The target is a Rieske domain-containing protein from Alphaproteobacteria, possibly just one domain of it.

Target sequence: MSENGWHAICQNTDIDEGGMLPFEVGNFQVALYKVNGEIFATDNVCTHGMALLTDGFLDDDVVECPLHGGMFNVKTGKALCEPVDCDVKVYKTRQVDDRIEVLLSE

Starting antibody Fv, with heavy (H:) and light (L:) chains each numbered sequentially: VH: QVQLVQSGAEMKKPGASVKVSCKASGYTFTSSQMHWVRQAPGQGLEWMGWIIVYSGYTNYAQKFQDWVTMTRDTSINTAYMELRLRSDDTAVYYCARRSGDPGSNGLGDWGQGTLVTVSS VL: DIQMTQSPSFLSASVGDRVTITCRASQGIRNKLAWYQQKPGKAPKLLIYAASNLQRGVPSRFGGSGSGTEFTLTISSLQPEDFATYYCQQVLRTPKTFGPGTKVEIK

Here is the predicted structure of the unmutated complex.
């Protein structure tokens, strides 16, 4: 159950540096990314097709969708190359002790 | 066949800037990323940064932040690296394209290199 | 920054020898490692990506292994055209640091 829209998702140690973790809560499909020790979160469904970003490849702060190679900045959600032309939604994150929480209000 | 053809050698003084070009052919220029790597005479390889050609998005090594600018012109399939030069920036500068395999991150195609000499 | 080291710095070997070059990262980099060959006056050439995957067109005598912090490049039967300097590169995160290189000389 969330508190003020914040949902506990995982522990910080569940995600390696340069790694990704999928998570589902309610109707949200969320991708988590660890970039230089910091956790970022986006929608996990690629805006071009019905592929999951966490099945793709993370290079720095850029995730590459496995289906057709569309790329997004995981910090801002900005679409960075074809075939994607719509940004992916980003979510705020926070770390409370070892727990990662994501703000899922909208 | 992938080719990356770089501009010719440059001789510059400290405080000047150099803009090295890298013209791509043999693939869809906007479908990949371009990296820049330099090598001082007799030394090893030093990674400078990369650009996603489609969007112009860049990541630089912290050492080159504020000194380097990487750009591209997709109408002529050309990537650029501009560097404000200091006396220790003499090197061969390479452009290199990420391999075509998804997730590889290896640099599979390289330009011939551009020697930039900095002397007072 | 992730520091990369290589050993040995130089090695001399005969044609047909098995050659092993090691690369060490200062922190875990998973399998995010590439190997390059560079001959004098030439641009580097990609040999191995993702620690163990042979790049297209590279002879099968080259192989890579390792993960985390320790990696090896192996040449199973050294050929005269293999004298060169070999570099590893971590590709996990910026700056995508190269190792200092290993020069291989043929006796």
């Amino acid at each position: 159950m969330s508190e003020n829209g914040w949902h506990a998702i995982c522990q910080n140690t569940d995600i390696d540096e340069g790694g990704m973790l999928p998570f589902e809560v309610g109707n949200f499909q969320v991708a988590l990314y660890k970039v230089n020790g910091e956790i970022f979160a986006t929608d996990n469904v690629c805006t071009h097709g019905m592929a999951l970003l966490t099945d793709g490849f993370l290079d720095d702060d850029v995730v590459e969708c496995p289906l057709h190679g569309g790329m997004f900045n995981v910090k801002t959600g900005k679409a960075l190359c074809e075939p994607v032309d719509c940004d992916v939604k980003v979510y705020k994150t926070r770390q409370v002790d070892d727990r990662i929480e994501v703000l899922l209000s909208e | 066949q992938v080719q990356l053809v770089q501009s010719g050698a440059e001789m510059k003084k400290p405080g000047a800037s150099v803009k090295v070009s890298c013209k791509a052919s043999g693939y869809t220029f906007t479908s990949s990323q371009m990296h820049w790597v330099r090598q001082a005479p007799g030394q090893g390889l030093e990674w400078m940064g990369w650009i996603i050609v489609y969007s112009g998005y860049t990541n630089y090594a912290q050492k080159f932040q504020d000194w380097v600018t990487m750009t591209r012109d997709t109408s002529i399939n050309t990537a650029y690296m501009e560097l404000r030069l200091r006396s220790d920036d003499t090197a061969v500068y390479y452009c290199a394209r990420r391999s075509g395999d998804p997730g590889s991150n290896g640099l599979g195609d390289w330009g011939q290199g551009t020697l930039v000499t900095v002397s007072s | 920054d992730i520091q990369m080291t290589q050993s040995p710095s130089f090695l001399s070997a005969s044609v047909g020898d098995r050659v092993t070059i090691t690369c060490r990262a200062s922190q875990g980099i998973r399998n995010k490692l590439a190997w390059y060959q560079q001959k004098p006056g030439k641009a580097p050439k990609l040999l191995i990506y993702a620690a163990s995957n042979l790049q297209r067109g590279v002879p099968s005598r080259f192989g890579g292994s390792g993960s985390g912090t320790e990696f090896t490049l192996t040449i199973s039967s050294l050929q005269p055209e293999d004298f060169a300097t070999y570099y590893c590169q971590q590709v996990l995160r910026t700056p995508k640091t190269f190792g200092p290189g290993t020069k291989v000389e043929i006796k």

All structures and binding changes here are computed, and none has been checked by measurement.

The first candidate combines H:Y54F, H:S55W, L:R30N and L:T94S. H:Tyr54 rests on the target's Cys81 and Glu82 (target residues carry no prefix), H:Ser55 hydrogen-bonds to the Leu80 backbone, L:Arg30 grazes Asp16 through Gly19, and L:Thr94 hydrogen-bonds to Asp60. The modelled interface deteriorates sharply, leaving no reliable pose. Tryptophan may be too bulky beside Leu80, but no single swap can be blamed.

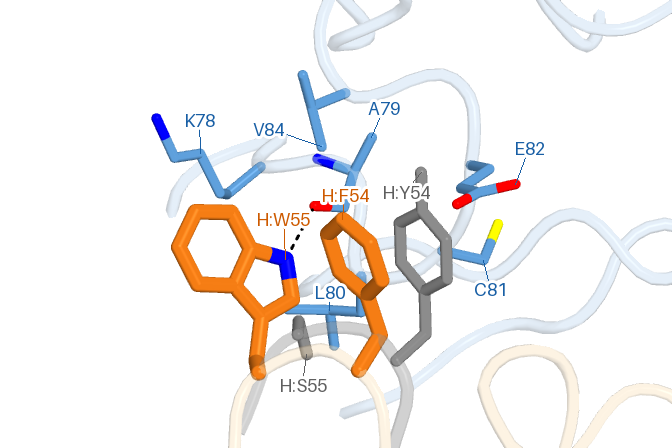
H:Y54F and H:S55W near Leu80, Cys81 and Glu82, with old side chains gray, new ones orange and target residues blue. Dashes in these pictures mark polar contacts in a single prediction; some don't hold up in repeat predictions, and the text doesn't count them.

Next come H:G100S, H:N105F, L:R93K and L:T94S. H:Gly100 has no lasting contact, H:Asn105 only brushes Asp59, L:Arg93 forms a salt bridge with Glu17 and a hydrogen bond with Asn36, and L:Thr94 bonds to Asp60. The calculation favors this set, which becomes the parent sequence. H:Phe105 lies against Phe57, Leu58 and Asp59, while H:Gln33 and H:Arg98 gain polar contacts with Asp59. L:Lys93 merely leans on Glu17, L:Ser94 keeps the Asp60 bonds, and H:Ser100 stays clear of the target. The new aromatic packing is a plausible contributor, though it is not tested alone.

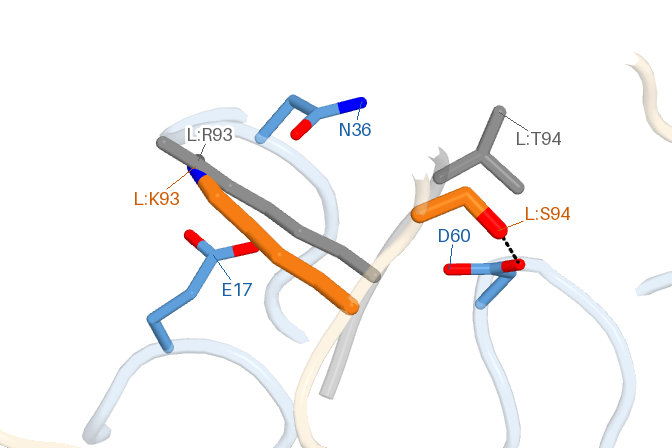
L:R93K and L:T94S with Glu17, Asn36 and Asp60.

H:Y54T, H:S55Y, H:F105L and L:S94T together alter the contacts with Cys81 and Glu82, Leu80, Phe57 through Asp59, and Asp60, respectively. The candidate scores far below the parent. H:Leu105 reaches only Asp59, H:Thr54 loses a hydrogen bond to Glu82, and H:Tyr55 bonds to the backbone of Cys81 instead of Leu80. L:Thr94 retains its bonds, so the heavy-chain swaps look the likelier cause.

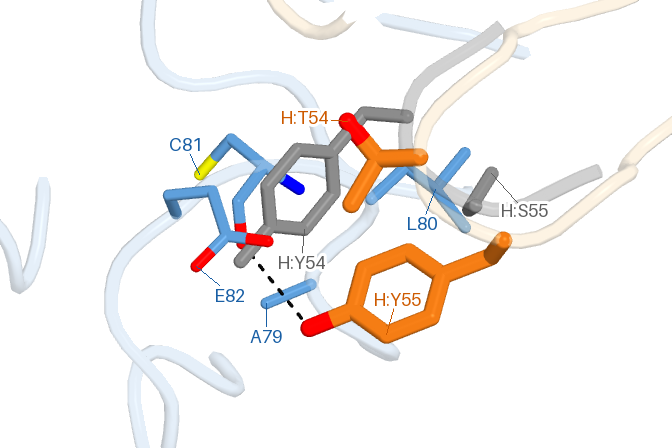
H:S55Y and H:Y54T beside Ala79 through Glu82.

Another candidate carries H:I52V, H:Y57F, L:R30G and L:S94A. In the parent, H:Ile52 touches Val62 and Met71, H:Tyr57 hydrogen-bonds to Asp61 and Asn73, L:Arg30 to the backbone of Glu17 and Gly18, and L:Ser94 to Asp60. It is expected to be a much weaker binder. H:Val52 leaves Val62, H:Phe57 and L:Ala94 lack the hydroxyls for their side-chain bonds, and L:Gly30 loses contact. Stripping so many polar partners from an acidic surface probably adds up.

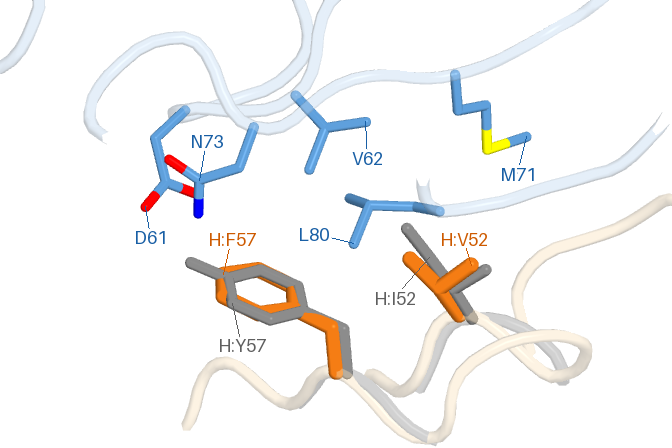
H:Y57F and H:I52V among Asp61, Val62, Met71, Asn73 and Leu80.

L:R30L alone replaces the arginine that bonds to the Glu17 and Gly18 backbone. The swap is predicted to be harmless but no gain, so the parent stays. Leucine settles against Asp16 instead, suggesting that those hydrogen bonds are worth little.

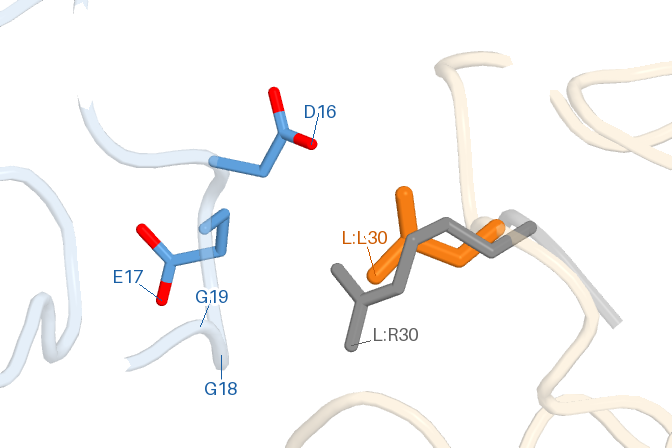
L:R30L next to Asp16 through Gly19.

H:V53P changes a CDR-H2 residue with no consistent target contact. The modelled interface improves, and the swap joins the parent sequence. Proline makes no steady contact either, so contacts do not explain the gain. It may stiffen the loop that presents H:Ile52, H:Ser55 and H:Tyr57.

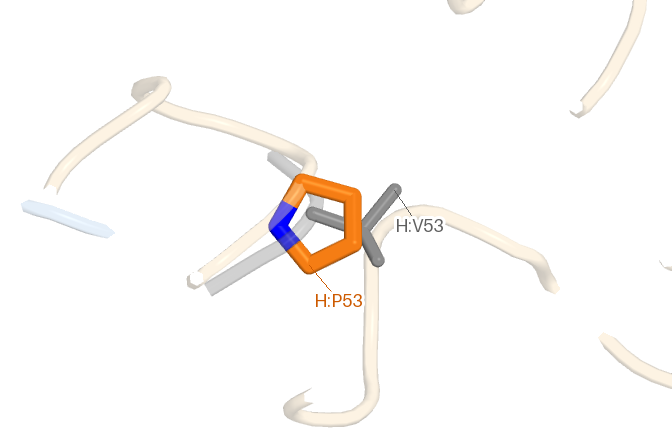
H:V53P, with no target residue near enough to draw.

Next door, H:Y54N removes the ring that lies on Cys81 and Glu82. This scores level with the parent and is not kept. Asparagine still touches Cys81 and hydrogen-bonds to the Glu82 backbone, which may offset the smaller surface.

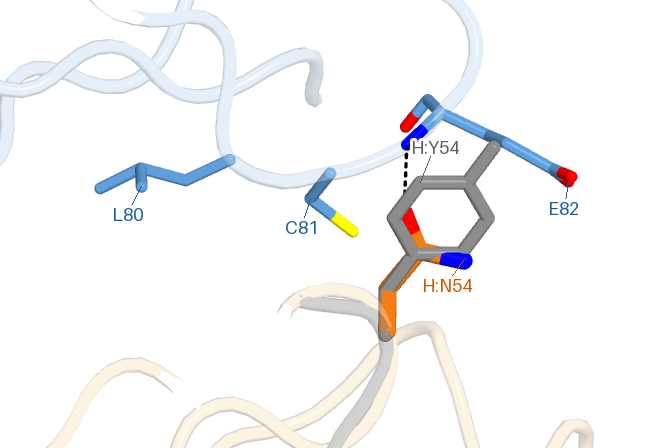
H:Y54N with Leu80, Cys81 and Glu82.

H:R98Y replaces the CDR-H3 arginine that forms salt bridges with Asp59 and Glu64. The calculation strongly disfavors it and finds no dependable pose. A neutral ring cannot balance those carboxylates, so the positive charge, and perhaps arginine's reach, seems central.

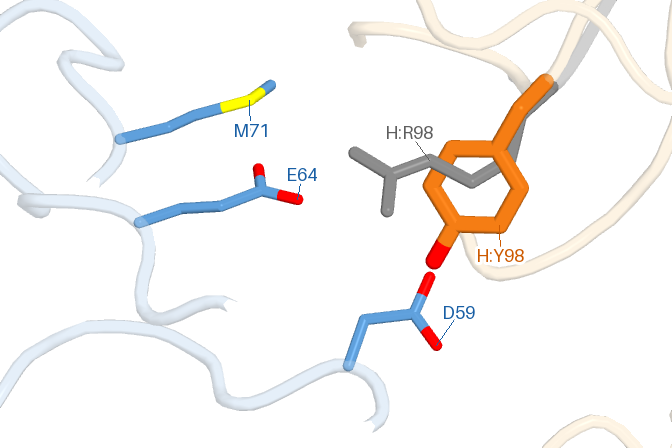
H:R98Y overlaid on the parent's pose, near Asp59, Glu64 and Met71.

H:W50Y, H:R98I, H:G103S and L:L92F arrive together. H:Trp50 bonds to Asp60 and covers Val62, H:Arg98 pairs with Asp59 and Glu64, H:Gly103 skims Phe57, and L:Leu92 sits on Glu17. The set is predicted to be very harmful, and its placement on the target is uncertain. Losing the arginine again could be enough, so little can be learned about the other swaps.

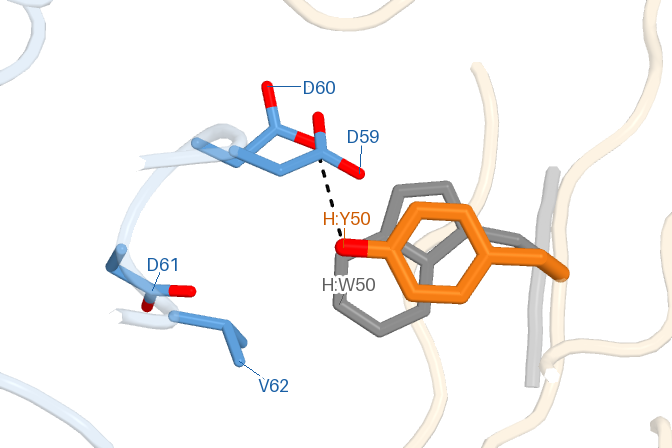
H:W50Y beside Asp59 through Val62.

In CDR-H1, H:Q33F replaces a glutamine that hydrogen-bonds to Asp59. The candidate is expected to be a stronger binder and becomes the parent sequence. The ring packs against Asp59, Val62 and Met71. Covering the nonpolar valine and methionine apparently outweighs the lost bond, perhaps because H:Arg98 and L:Lys96 already supply Asp59 with charged partners.

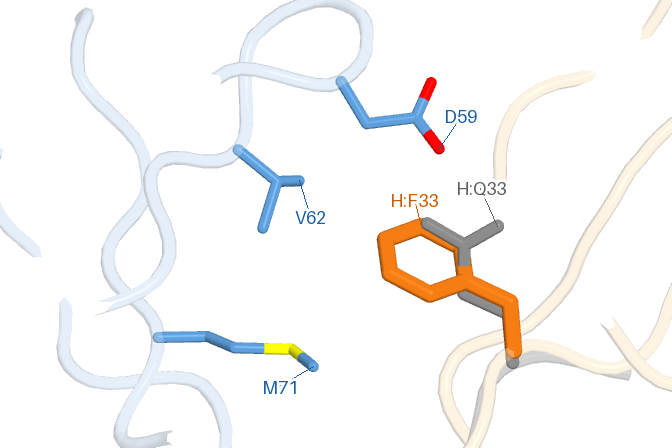
H:Q33F against Asp59, Val62 and Met71.

The following candidate has H:F33R, H:I52Y, H:F105V and L:R30S. Beforehand, H:Phe33 covers Asp59, Val62 and Met71, H:Ile52 touches Val62 and Leu80, H:Phe105 spans Phe57 through Asp59, and L:Arg30 meets Asp16 through Gly18. The modelled interface deteriorates badly. H:Arg33 gains salt bridges to Asp59 and Asp60 but leaves Met71, H:Tyr52 leaves Val62, H:Val105 loses Leu58, and L:Ser30 falls out of contact. H:Trp50 also loses its packing, and H:Ser55 its Leu80 bond. The added salt bridges evidently cannot offset this disruption.

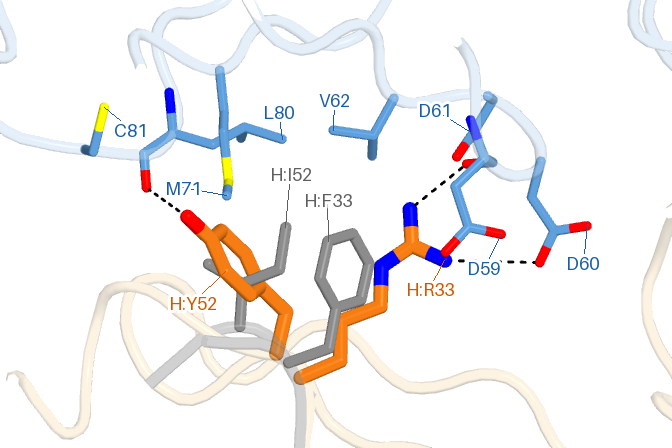
H:F33R and H:I52Y near Asp59, Asp60, Val62, Met71 and Leu80.

H:S31V enlarges a serine that hardly reaches Met71 and Cys81. The calculation is indifferent, and the parent is retained. Valine rests on Cys81 and Glu82, and H:Thr30 picks up a hydrogen bond to Glu82, so extra contact with this loop seems to buy little.

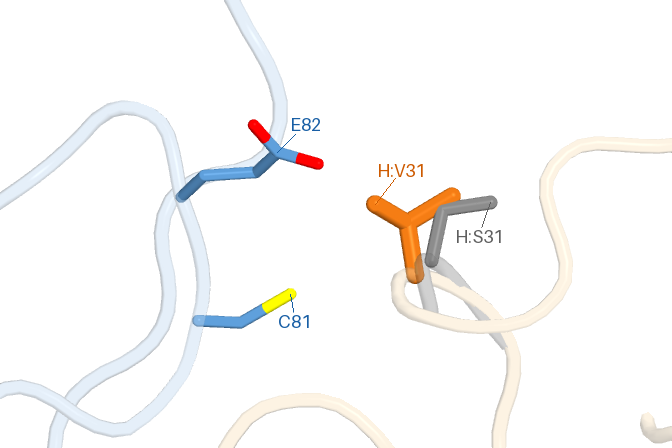
H:S31V beside Cys81 and Glu82.

L:R30S, now by itself, removes the arginine that touches Asp16 and bonds to the Glu17 and Gly18 backbone. Predicted binding is essentially unchanged, and the parent stays. Serine makes no lasting contact, so this position looks dispensable and is unlikely to explain the earlier combined loss.

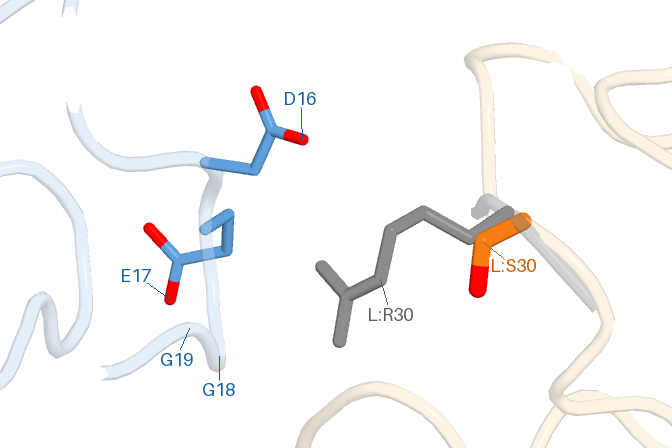
L:R30S near Asp16 through Gly19.

H:I52Y is likewise taken singly, replacing the isoleucine on Val62 and Leu80. It scores far below the parent. Tyrosine contacts Met71 and Leu80 but not Val62, H:Tyr54 now touches Leu80, and H:Ser55 again loses its bond to the Leu80 backbone. The larger ring probably displaces the loop, which could by itself account for the earlier drop.

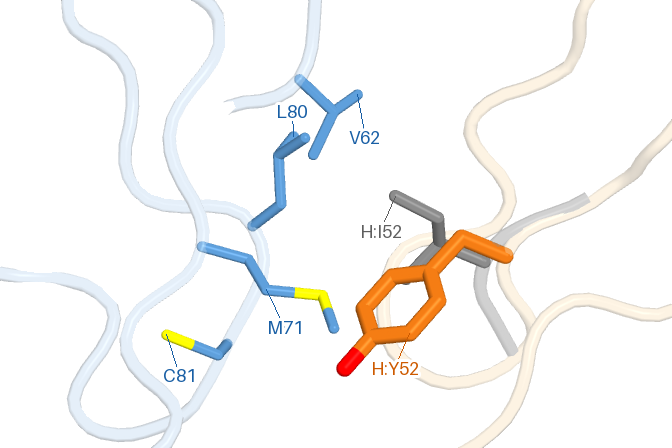
H:I52Y among Val62, Met71, Leu80 and Cys81.

H:F33R and H:F105V return alongside L:S94T and L:K96R. The phenylalanines cover Val62, Met71 and Phe57 through Asp59, L:Ser94 bonds to Asp60, and L:Lys96 forms salt bridges with Asp59 and Asp60. The combination is heavily disfavored by the calculation, with no trustworthy pose. Since the light-chain swaps are conservative, losing both rings is a reasonable suspect, although arginine might also fit poorly at L:96.

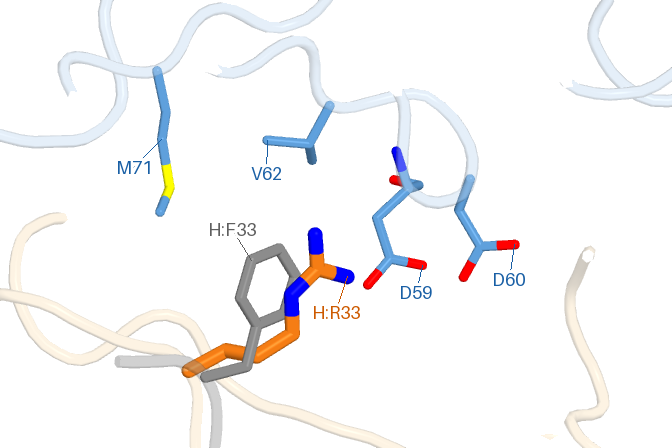
H:F33R superimposed on the parent's pose, with Asp59, Asp60, Val62 and Met71.

H:F33I, H:R98S, H:P102M and H:F105Y change both of those phenylalanines, the arginine paired with Asp59 and Glu64, and the proline resting on Phe57. A far weaker binder is expected, and the model cannot place it convincingly. This fits the other replacements of H:Arg98, though the remaining swaps may contribute.

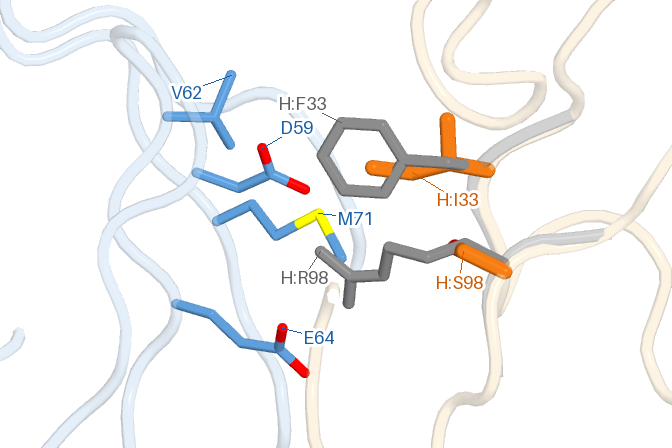
H:F33I and H:R98S laid over the parent's pose, near Asp59, Val62, Glu64 and Met71.

In CDR-L3, L:L92Y replaces the leucine lying against Glu17. The swap is predicted to be harmful, though less so than the large drops above. Tyrosine keeps that contact and adds a hydrogen bond to the Glu17 backbone, but L:Lys93 loses its hold on Glu17. The ring may be crowding out its neighbor.

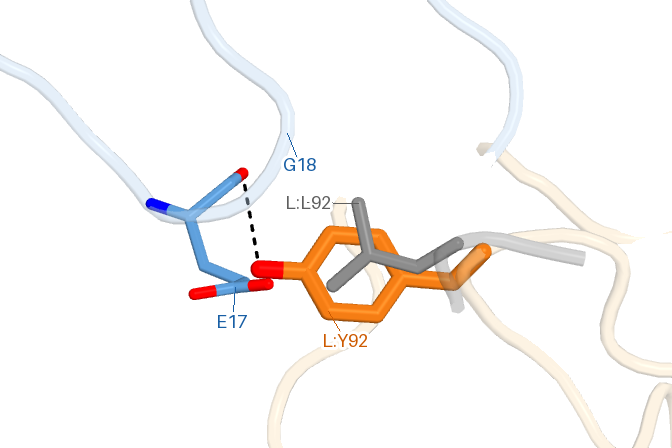
L:L92Y with Glu17 and Gly18.

H:W50Q, H:F105D, L:R30K and L:L92I replace residues contacting Asp60 and Val62, Phe57 through Asp59, Asp16 through Gly18, and Glu17, respectively. The modelled interface deteriorates greatly. L:Lys30 still touches Asp16 and L:Ile92 still touches Glu17, but H:Gln50 only bonds to Asp59 and H:Asp105 makes no stable contact. H:Arg98 also loses Asp59, and H:Pro102 loses Phe57. Removing aromatic cover while putting a negative charge near Asp59 is the likely problem.

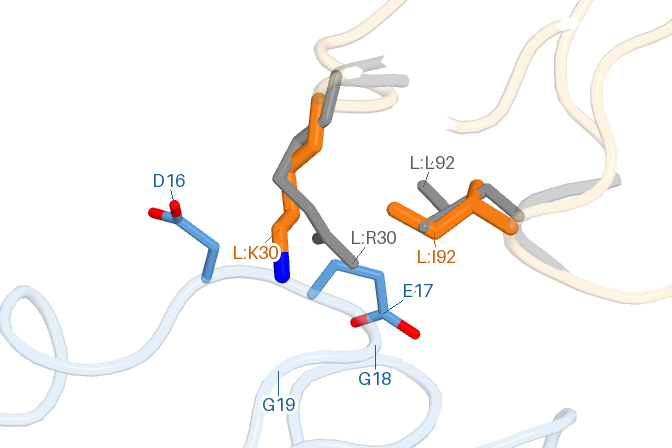
L:R30K and L:L92I beside Asp16 through Gly19.

The best design overall is the H:Q33F candidate, which also carries H:V53P, H:G100S, H:N105F, L:R93K and L:T94S. It scores far above the starting antibody, and its interface is predicted with confidence.

Final sequence: VH: QVQLVQSGAEMKKPGASVKVSCKASGYTFTSSFMHWVRQAPGQGLEWMGWIIPYSGYTNYAQKFQDWVTMTRDTSINTAYMELRLRSDDTAVYYCARRSSDPGSFGLGDWGQGTLVTVSS VL: DIQMTQSPSFLSASVGDRVTITCRASQGIRNKLAWYQQKPGKAPKLLIYAASNLQRGVPSRFGGSGSGTEFTLTISSLQPEDFATYYCQQVLKSPKTFGPGTKVEIK

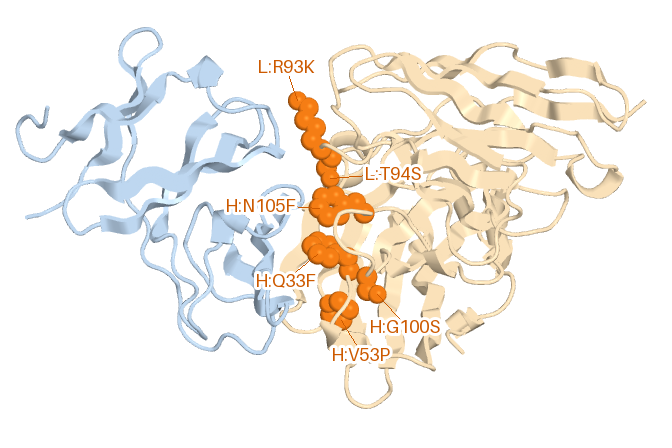
The final complex, with the target pale blue, the binder pale orange and side chains that differ from the start as orange spheres.

For this target, the predictions favor meeting the acidic Asp59, Asp60, Asp61 and Glu64 with positive charges and hydrogen-bond donors. The clearest case is H:Arg98, supported in the model by L:Lys96, L:Ser94, H:Trp50, H:Tyr57 and H:Asn59. They also favor covering the nonpolar surface alongside, with phenylalanine at H:33 over Val62 and Met71, isoleucine at H:52 against Val62 and Leu80, and probably phenylalanine at H:105 on Phe57 and Leu58. Proline is favored at H:53, and a small serine appears to suit H:55, although that position was never varied alone.

H:31, H:54 and L:30 tolerate the single swaps tried without a predicted gain. The calculations argue against neutralizing H:98 or putting tyrosine at H:52 or L:92. On the weaker evidence of combined swaps, they also discourage giving up the rings at H:33, H:50 and H:105, or adding an acidic side chain near Asp59.